# Nanobody design against an IS200/IS605 family transposase

The target was an IS200/IS605 family transposase from Dyadobacter chenwenxiniae.

Target sequence: MADTFSQVHLHFIFTPKFRASLIAPSWEADLHKYITGITKKNAHRMLAINGTADHVHMLIGFQTTQSIAAFMQDVKADSAQWINNNKFCKSRFEWQAGYGVFSYSKSNVDNVIQYILKQKEHHQKVSFIDEYRLILEKFGVDFKEGYIFKSPE

Starting nanobody, numbered sequentially: QVQLVESGGGSVQAGGSLRLSCAASGRTFSINTMAWFRQAPGKERENVAVIILSGGETYYAESVKGRFTISRDNAKNTVYLQMNSLKPEDTAVYYCAATNAFVFYLSTSNVYEYWGQGTQVTVSS

Structure prediction before any mutation:
């Protein structure tokens, strides 16, 4: 590890291609464990992971030695291959291109973890796309409605 | 629903040991993280130990590291807190807590969905 001093906390959000509800309860926990393993192999610290059938949230203590893009490419490629090798889906599983990533100060980490851990309860009332829109607005990120995690046309 | 029942609390002299147990029942197949919290009089509830049930990963508060060990017996749906070298400042009501999510971190109590009734631990000097 380099002698860089950092406290970098990143909240990642990503979804199956076309926001498909493909992540079944029967293997969701195994997927979260697998992604945690990928995160540890890349020398980052998984703080919390949860989600629903159509998306994943994770909060990571992130090491400055790797680009965010390289990390997410590893996560998506390796976990999709693992899903397909285990034949958890009837057709080939793919993640949607793109992902949300948002940084938080150390003082906000507990609140973000609480948010992540309550994902299934939260989405009983709020769709994933509505939740994601609210996050983008909170962070002041400009977006076009038709381009955030596009569904098939 | 998940129900949690703690046992093993009591009084002990400083330097002594106690082993707490937390038996889980109900829909336990969905539980992925369990933890022990404690609350001393006049203080906020403090997360002292966390265990990930599937992999056995553990996390400890600095105040108990090296003295307390959290462990699991998945066949019995039970977690344990072995408390060694007890000090008067360990006196508190100890609570077992559980959640469906994976939590790799000492957190506030609001993270946990299911709670036991608590068991008193008293360490006399």
């Amino acid at each position: 590890m380099a002698d860089t001093f950092s406290q970098v906390h990143l909240h990642f959000i990503f979804t199956p291609k076309f926001r498909a509800s493909l992540i079944a309860p029967s293997w969701e926990a195994d997927l979260h464990k697998y992604i945690t393993g990928i995160t540890k192999k890349n020398a980052h610290r998984m703080l919390a992971i949860n989600g629903t059938a159509d998306h994943v949230h994770m909060l990571i203590g992130f090491q400055t030695t790797q680009s965010i893009a390289a990390f997410m490419q590893d996560v998506k490629a390796d976990s999709a291959q693992w899903i397909n090798n285990n034949k958890f889906c009837k057709s080939r599983f793919e993640w949607q291109a793109g992902y949300g990533v948002f940084s938080y100060s150390k003082s906000n980490v507990d609140n973000v973890i609480q948010y992540i851990l309550k994902q299934k309860e939260h989405h009983q009332k709020v769709s994933f796309i509505d939740e994601y829109r609210l996050i983008l607005e909170k962070f002041g990120v400009d977006f076009k409605e038709g381009y955030i995690f596009k569904s098939p046309e | 629903q998940v129900q949690l029942v703690e046992s093993g609390g009591g009084s002990v002299q400083a330097g002594g040991s106690l082993r707490l147990s937390c038996a889980a029942s109900g829909r336990t197949f969905s539980i992925n993280t369990m933890a022990w919290f404690r609350q001393a009089p006049g203080k906020e509830r403090e997360n002292v130990a966390v265990i990930i049930l599937s992999g056995g990963e553990t996390y400890y508060a600095e105040s108990v590291k090296g003295r307390f060990t959290i462990s699991r017996d998945n066949a019995k749906n039970t977690v344990y807190l072995q408390m060694n070298s007890l000090k008067p400042e360990d006196t508190a009501v100890y609570y077992c807590a559980a959640t469906n999510a994976f939590v790799f971190y000492l957190s506030t109590s609001n993270v946990y969905e299911y709670w036991g009734q608590g068991t008193q631990v008293t360490v006399s000097s």

All structures and outcomes described here were computed, and none was measured in an experiment.

## 1. Phe102Tyr + Val103Met + Tyr105Arg

In the starting design, the first reference, CDR3 residue Phe102 packed against target Ala29, His32, Lys33 and Ile49. Binder Val103 touched target Leu117, while binder Tyr105 met target Val109 and Ile113 and hydrogen-bonded to Asp110.

The variant was predicted to bind more weakly. It had no reliable pose, and the loss could not be assigned to any one substitution.

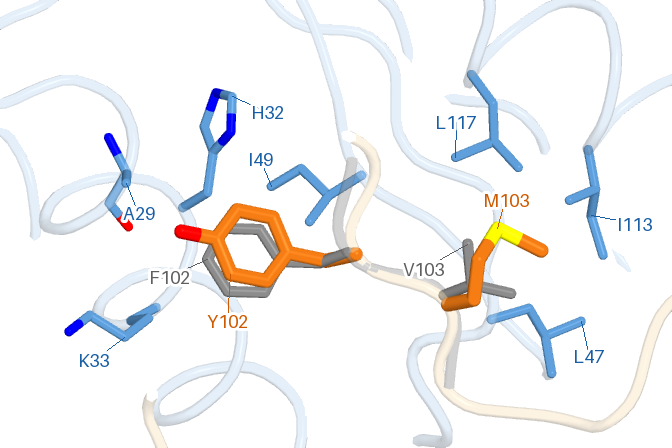
Phe102Tyr and Val103Met overlaid on the earlier pose near target His32, Ile49 and Leu117, with old side chains gray, new ones orange and target residues blue. Here and below, any dashes link polar atoms that lie close in one sampled model; the discussion ignores those that don't recur across predictions.

## 2. Asn32Arg + Phe102Leu + Asn110Arg

Asn32, in CDR1, only grazed target Ala29, beside the patch covered by Phe102. Asn110, in CDR3, rested on target Gln114.

The result was a predicted loss, with no dependable binding geometry. Leucine may have covered the patch less fully than a ring, but either arginine could also have been responsible.

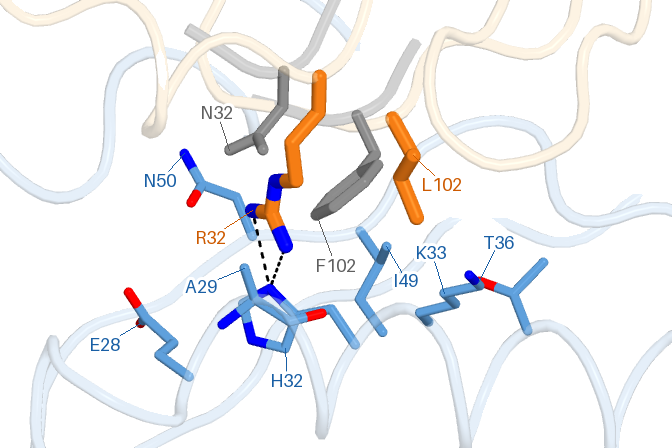
Phe102Leu and Asn32Arg near target Ala29, His32, Lys33 and Ile49.

## 3. Phe104Leu

Phe104, in CDR3, lay against target Thr36, Met46 and Leu47, and formed a backbone-to-backbone hydrogen bond with the strand residue Leu47.

This substitution alone gave a predicted loss and left the pose uncertain. Leucine retains hydrophobicity and the same backbone groups, so the broad, flat ring probably mattered.

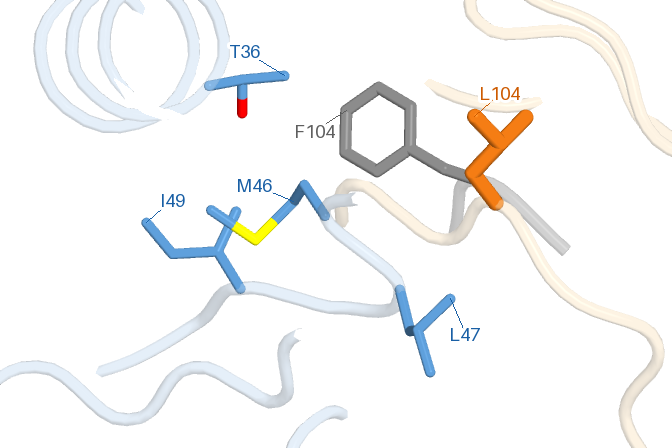
Phe104Leu beside target Thr36, Met46 and Leu47.

## 4. Ala101Glu + Phe104Val + Thr108Glu

Within CDR3, Ala101 contacted target Asn50 and Leu117, Phe104 sat on the Met46 patch, and Thr108 brushed target Asp110.

Weaker binding was predicted, and the nanobody could not be placed with confidence. Removing the ring was a plausible cause, although the glutamates also brought charge near the target's nonpolar Leu117 and acidic Asp110.

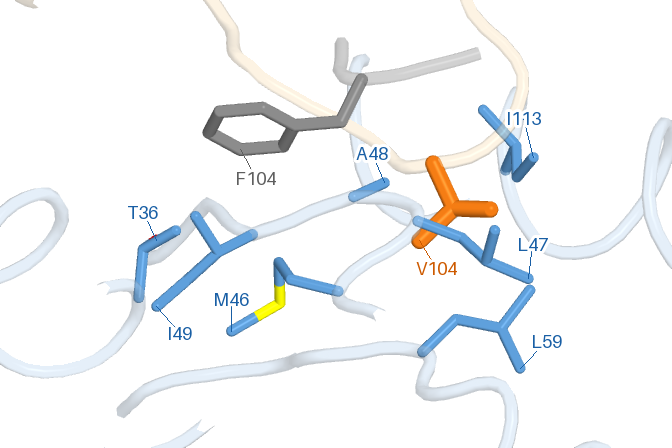
Phe104Val overlaid on the earlier pose, near target Thr36, Met46 and Leu47.

## 5. Ala101Gly + Thr108Gly + Glu113Gln

Binder Ala101 and Thr108 bordered target Asn50 and Asp110, respectively. Binder Glu113, also in CDR3, had no consistent partner.

Together the substitutions produced a predicted gain, and this variant became the reference. Gly101 lightly touched target Ile49, Asn50 and Leu117. The Gly108 backbone hydrogen-bonded to target Asp110, and Gln113 to the backbone of target Leu117. Binder Val111 lost contact with Leu117 while Thr99 gained it. Binder Tyr105 reached target Leu47, and binder Asn110 bonded to target Asn111.

The glycines may have let the loop settle differently, and glutamine can donate a hydrogen bond where glutamate cannot. Their separate contributions remained unknown.

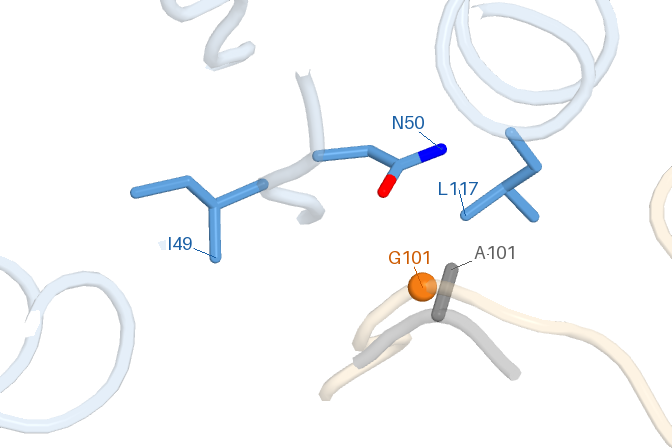
Ala101Gly beside target Ile49, Asn50 and Leu117.

## 6. Ser54Leu + Gly101Pro + Val103Thr

Ser54, in CDR2, touched target Lys33. Binder Gly101 and Val103 both lay by target Leu117.

A large predicted loss followed, without a trustworthy pose. Proline could have distorted the loop, threonine added polarity at a hydrophobic contact, and leucine might have crowded Lys33. None was tested alone.

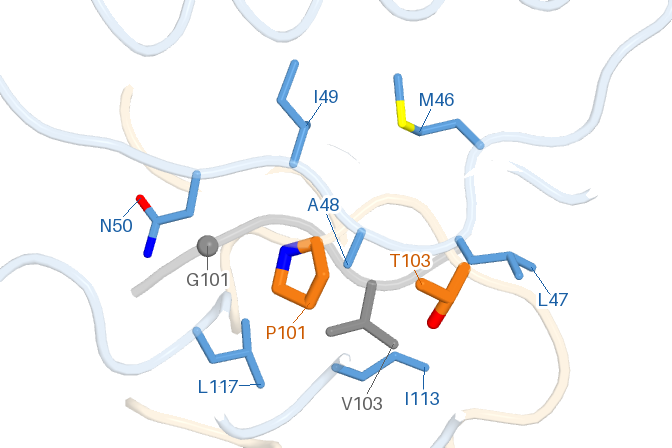
Val103Thr and Gly101Pro near target Ile49, Asn50, Ile113 and Leu117.

## 7. Gly101Arg + Phe104Trp + Val111Leu

Binder Gly101 skirted target Asn50, and Phe104 covered Thr36, Met46 and Leu47. CDR3 residue Val111 now leaned on target Asp110 and Ile113.

This variant was predicted to bind much more weakly, and no convincing pose emerged. Every substitution added bulk, which suggested crowding without showing where.

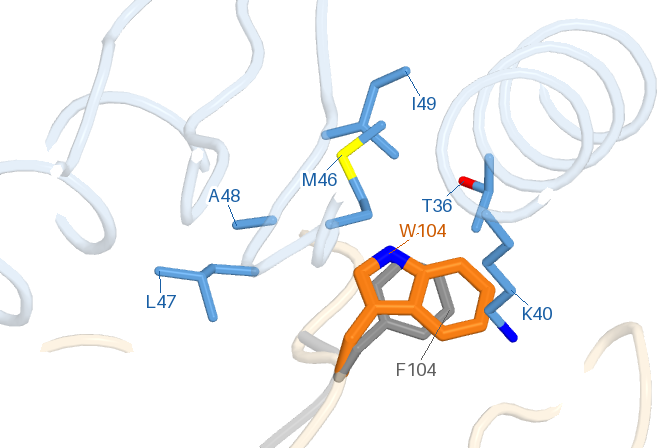
Phe104Trp overlaid on the earlier pose, near target Thr36, Lys40, Met46 and Leu47.

## 8. Tyr105Ile

Binder Tyr105 packed against target Leu47, Val109 and Ile113 and hydrogen-bonded to Asp110.

The variant was predicted to bind more tightly and replaced the reference. Ile105 kept only the contact with target Ile113, which binder Val103 now also touched. Binder Asn110 exchanged its bond to target Asn111 for one to Gln114. A compact hydrophobic side chain probably suited this helix face better, and tyrosine's hydrogen bond appeared dispensable.

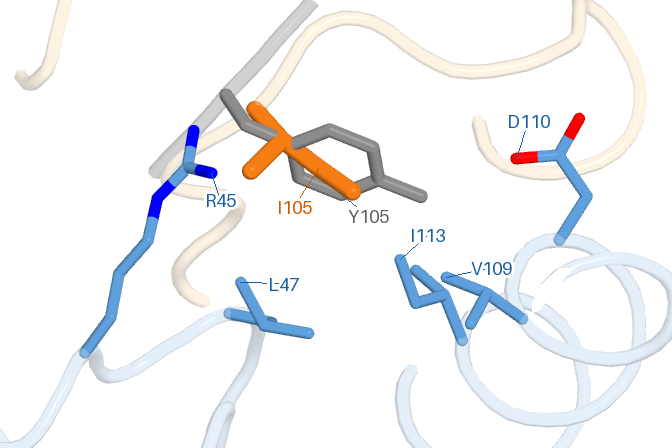
Tyr105Ile among target Leu47, Val109, Asp110 and Ile113.

## 9. Gly108Arg

Binder Gly108 hydrogen-bonded through its backbone to target Asp110.

Predicted binding was essentially unchanged, so the reference stayed. Arg108 packed against Asp110 and formed a salt bridge in place of the backbone bond. The costs of ordering and desolvating arginine may have offset the attraction.

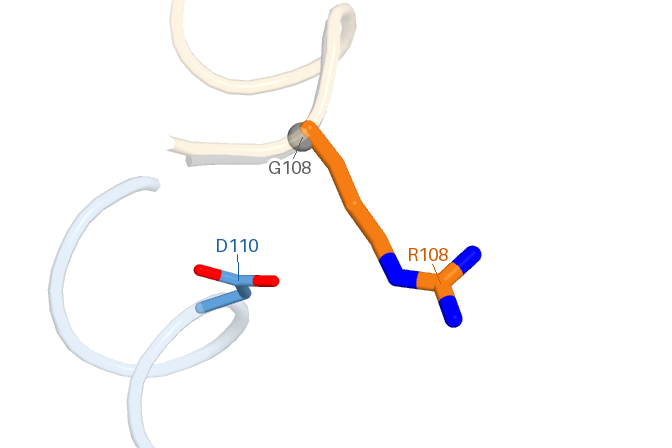
Gly108Arg beside target Asp110.

## 10. Ile105Ser

Binder Ile105 rested against the helix residue Ile113 of the target.

Serine brought a predicted loss. It only grazed target Arg45, and neighboring Phe104 stopped packing on target Leu47. Binder Asn110 switched its bond from target Gln114 back to Asn111. Position 105 seemed to need some nonpolar bulk, perhaps also to keep Phe104 seated.

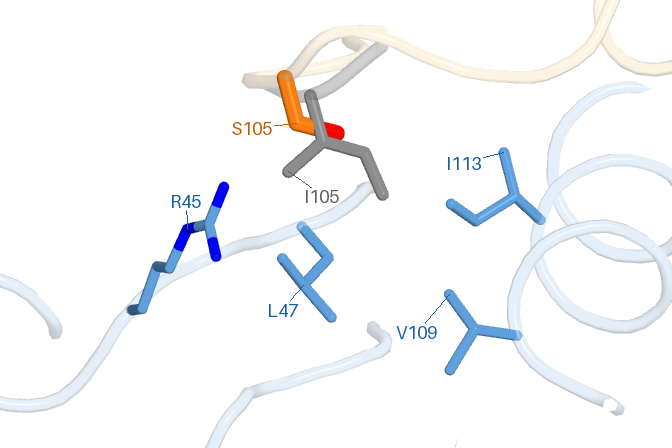
Ile105Ser near target Arg45, Leu47 and Ile113.

## 11. Phe104Ser + Gly108Asp + Asn110Glu

Binder Phe104 occupied the Met46 patch and Gly108 bonded to target Asp110. Binder Asn110 packed against target Gln114 and bonded to it through both backbone and side chain.

The predicted loss was large, and the pose was unreliable. Removal of the ring and added negative charge near target Asp110 were both plausible causes.

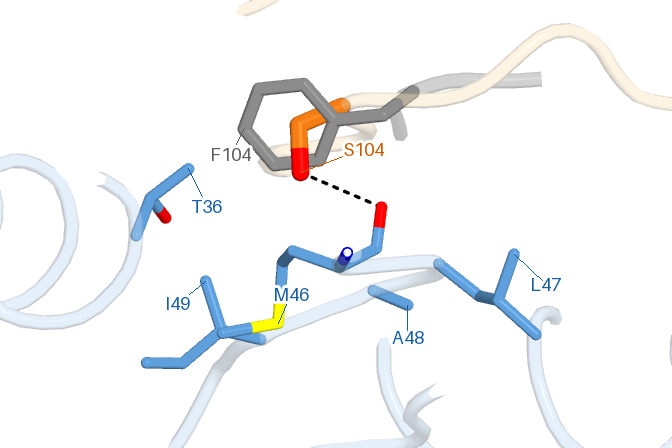
Phe104Ser beside target Thr36, Met46 and Leu47.

## 12. Gly108Ala

The reference still had Gly108, with its backbone bond to target Asp110.

Alanine made no appreciable difference to predicted binding and was not kept. It packed against Asp110 without that bond. As with arginine, one modest contact apparently stood in for another.

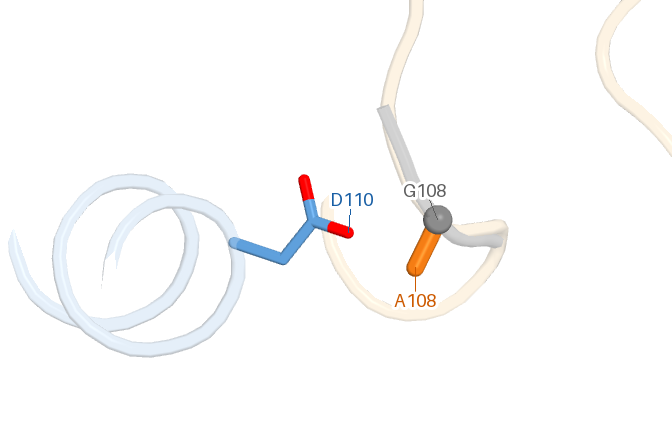
Gly108Ala beside target Asp110.

## 13. Asn110Ser

Binder Asn110 made both packing and hydrogen-bond contacts with target Gln114.

The prediction stayed about level, and asparagine was retained. Ser110 still hydrogen-bonded to Gln114, though the packing and backbone bond were gone. A small polar side chain appeared sufficient.

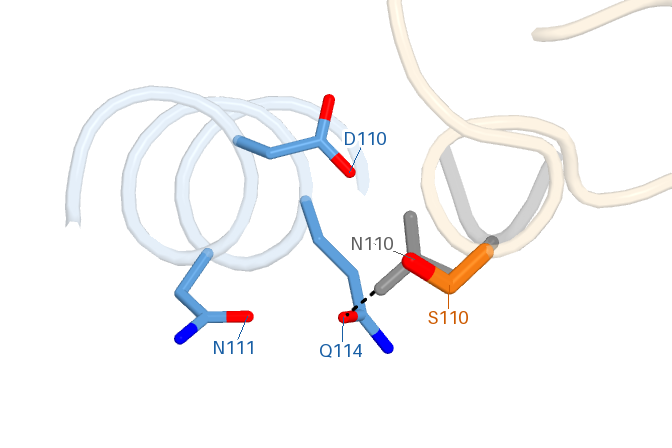
Asn110Ser near target Asp110, Asn111 and Gln114.

## 14. Val111Gly

In the reference, binder Val111 pressed against target Ile113, Gln114 and Leu117.

Glycine delivered a large predicted gain, making this variant the reference. Gly111 only brushed Gln114 and Leu117, and binder Thr99, Val103 and Asn110 each gave up a packing contact. However, binder Asn100 gained a hydrogen bond to target Asn50, and binder Gln113 re-formed its bond to the target's Leu117 backbone. Valine may have propped the loop away from these partners, or glycine may have allowed a more favorable backbone shape.

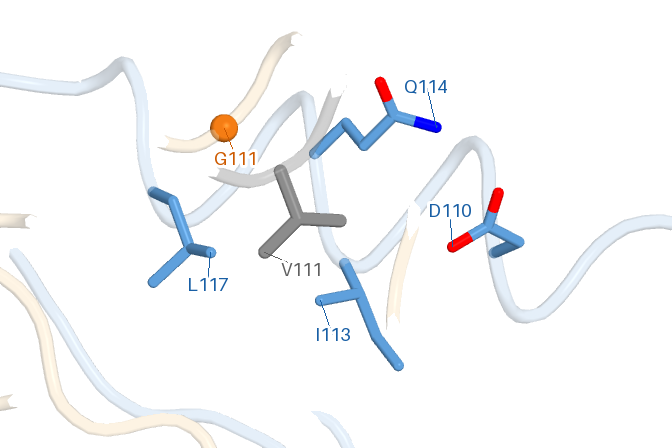
Val111Gly beside target Ile113, Gln114 and Leu117.

## 15. Phe104Tyr

Binder Phe104 packed against target Thr36, Met46 and Leu47, with its backbone bonded to Leu47.

Predicted binding was comparable, leaving the reference in place. Tyr104 preserved these contacts and added a hydrogen bond to Thr36. The shared ring probably supplied most of the benefit, with the new bond merely repaying the hydroxyl's loss of water.

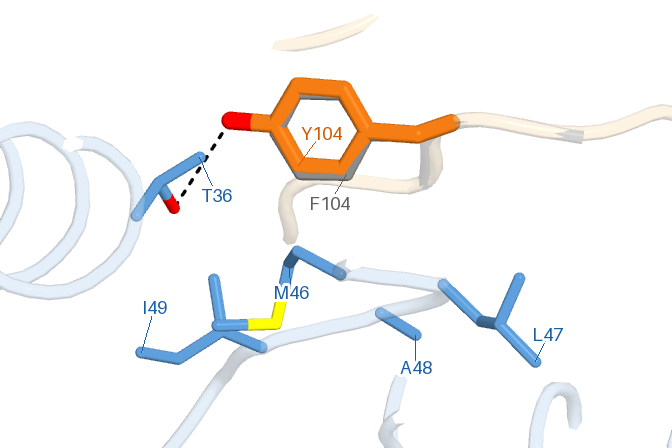
Phe104Tyr beside target Thr36, Met46 and Leu47.

## Final design and what the predictions favor

Variant 14 was the best overall, carrying Ala101Gly + Tyr105Ile + Thr108Gly + Val111Gly + Glu113Gln. It was predicted to bind far more tightly than the start, with a confidently modelled interface.

Final sequence: QVQLVESGGGSVQAGGSLRLSCAASGRTFSINTMAWFRQAPGKERENVAVIILSGGETYYAESVKGRFTISRDNAKNTVYLQMNSLKPEDTAVYYCAATNGFVFILSGSNGYQYWGQGTQVTVSS

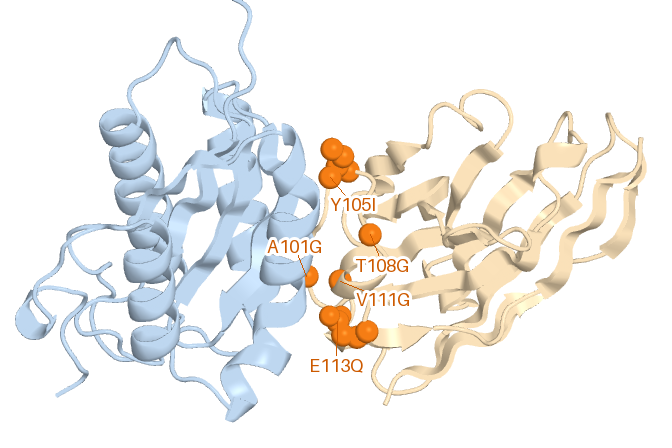
The final complex, with the target pale blue, the binder pale orange and the side chains that differ from the start as orange spheres.

The predictions favored a CDR3 that laid aromatic rings across the target's helix and strand surface. Binder Phe102 covered target Ala29, His32, Lys33 and Ile49, although it was never changed alone. Position 104 accepted phenylalanine or tyrosine against target Thr36, Met46 and Leu47. Phe102 and Phe104 also formed backbone bonds with target Ile49 and Leu47, respectively, while binder Val103 packed against target Leu117.

Around this core, the predictions preferred isoleucine to tyrosine or serine at binder position 105, and strongly preferred glycine to valine at 111. Polar contacts completed the interface: binder Asn100 with target Asn50, binder Asn110 with target Gln114, and binder Gln113 with target Leu117 and Glu121. Binder position 108 tolerated glycine, alanine or arginine, and 110 also tolerated serine.

The clearest substitutions to avoid were leucine at binder position 104 and serine at 105. Larger or rigid residues at 101 and acidic residues at 108 or 110 were also suspect, but they appeared only in combinations with predicted losses.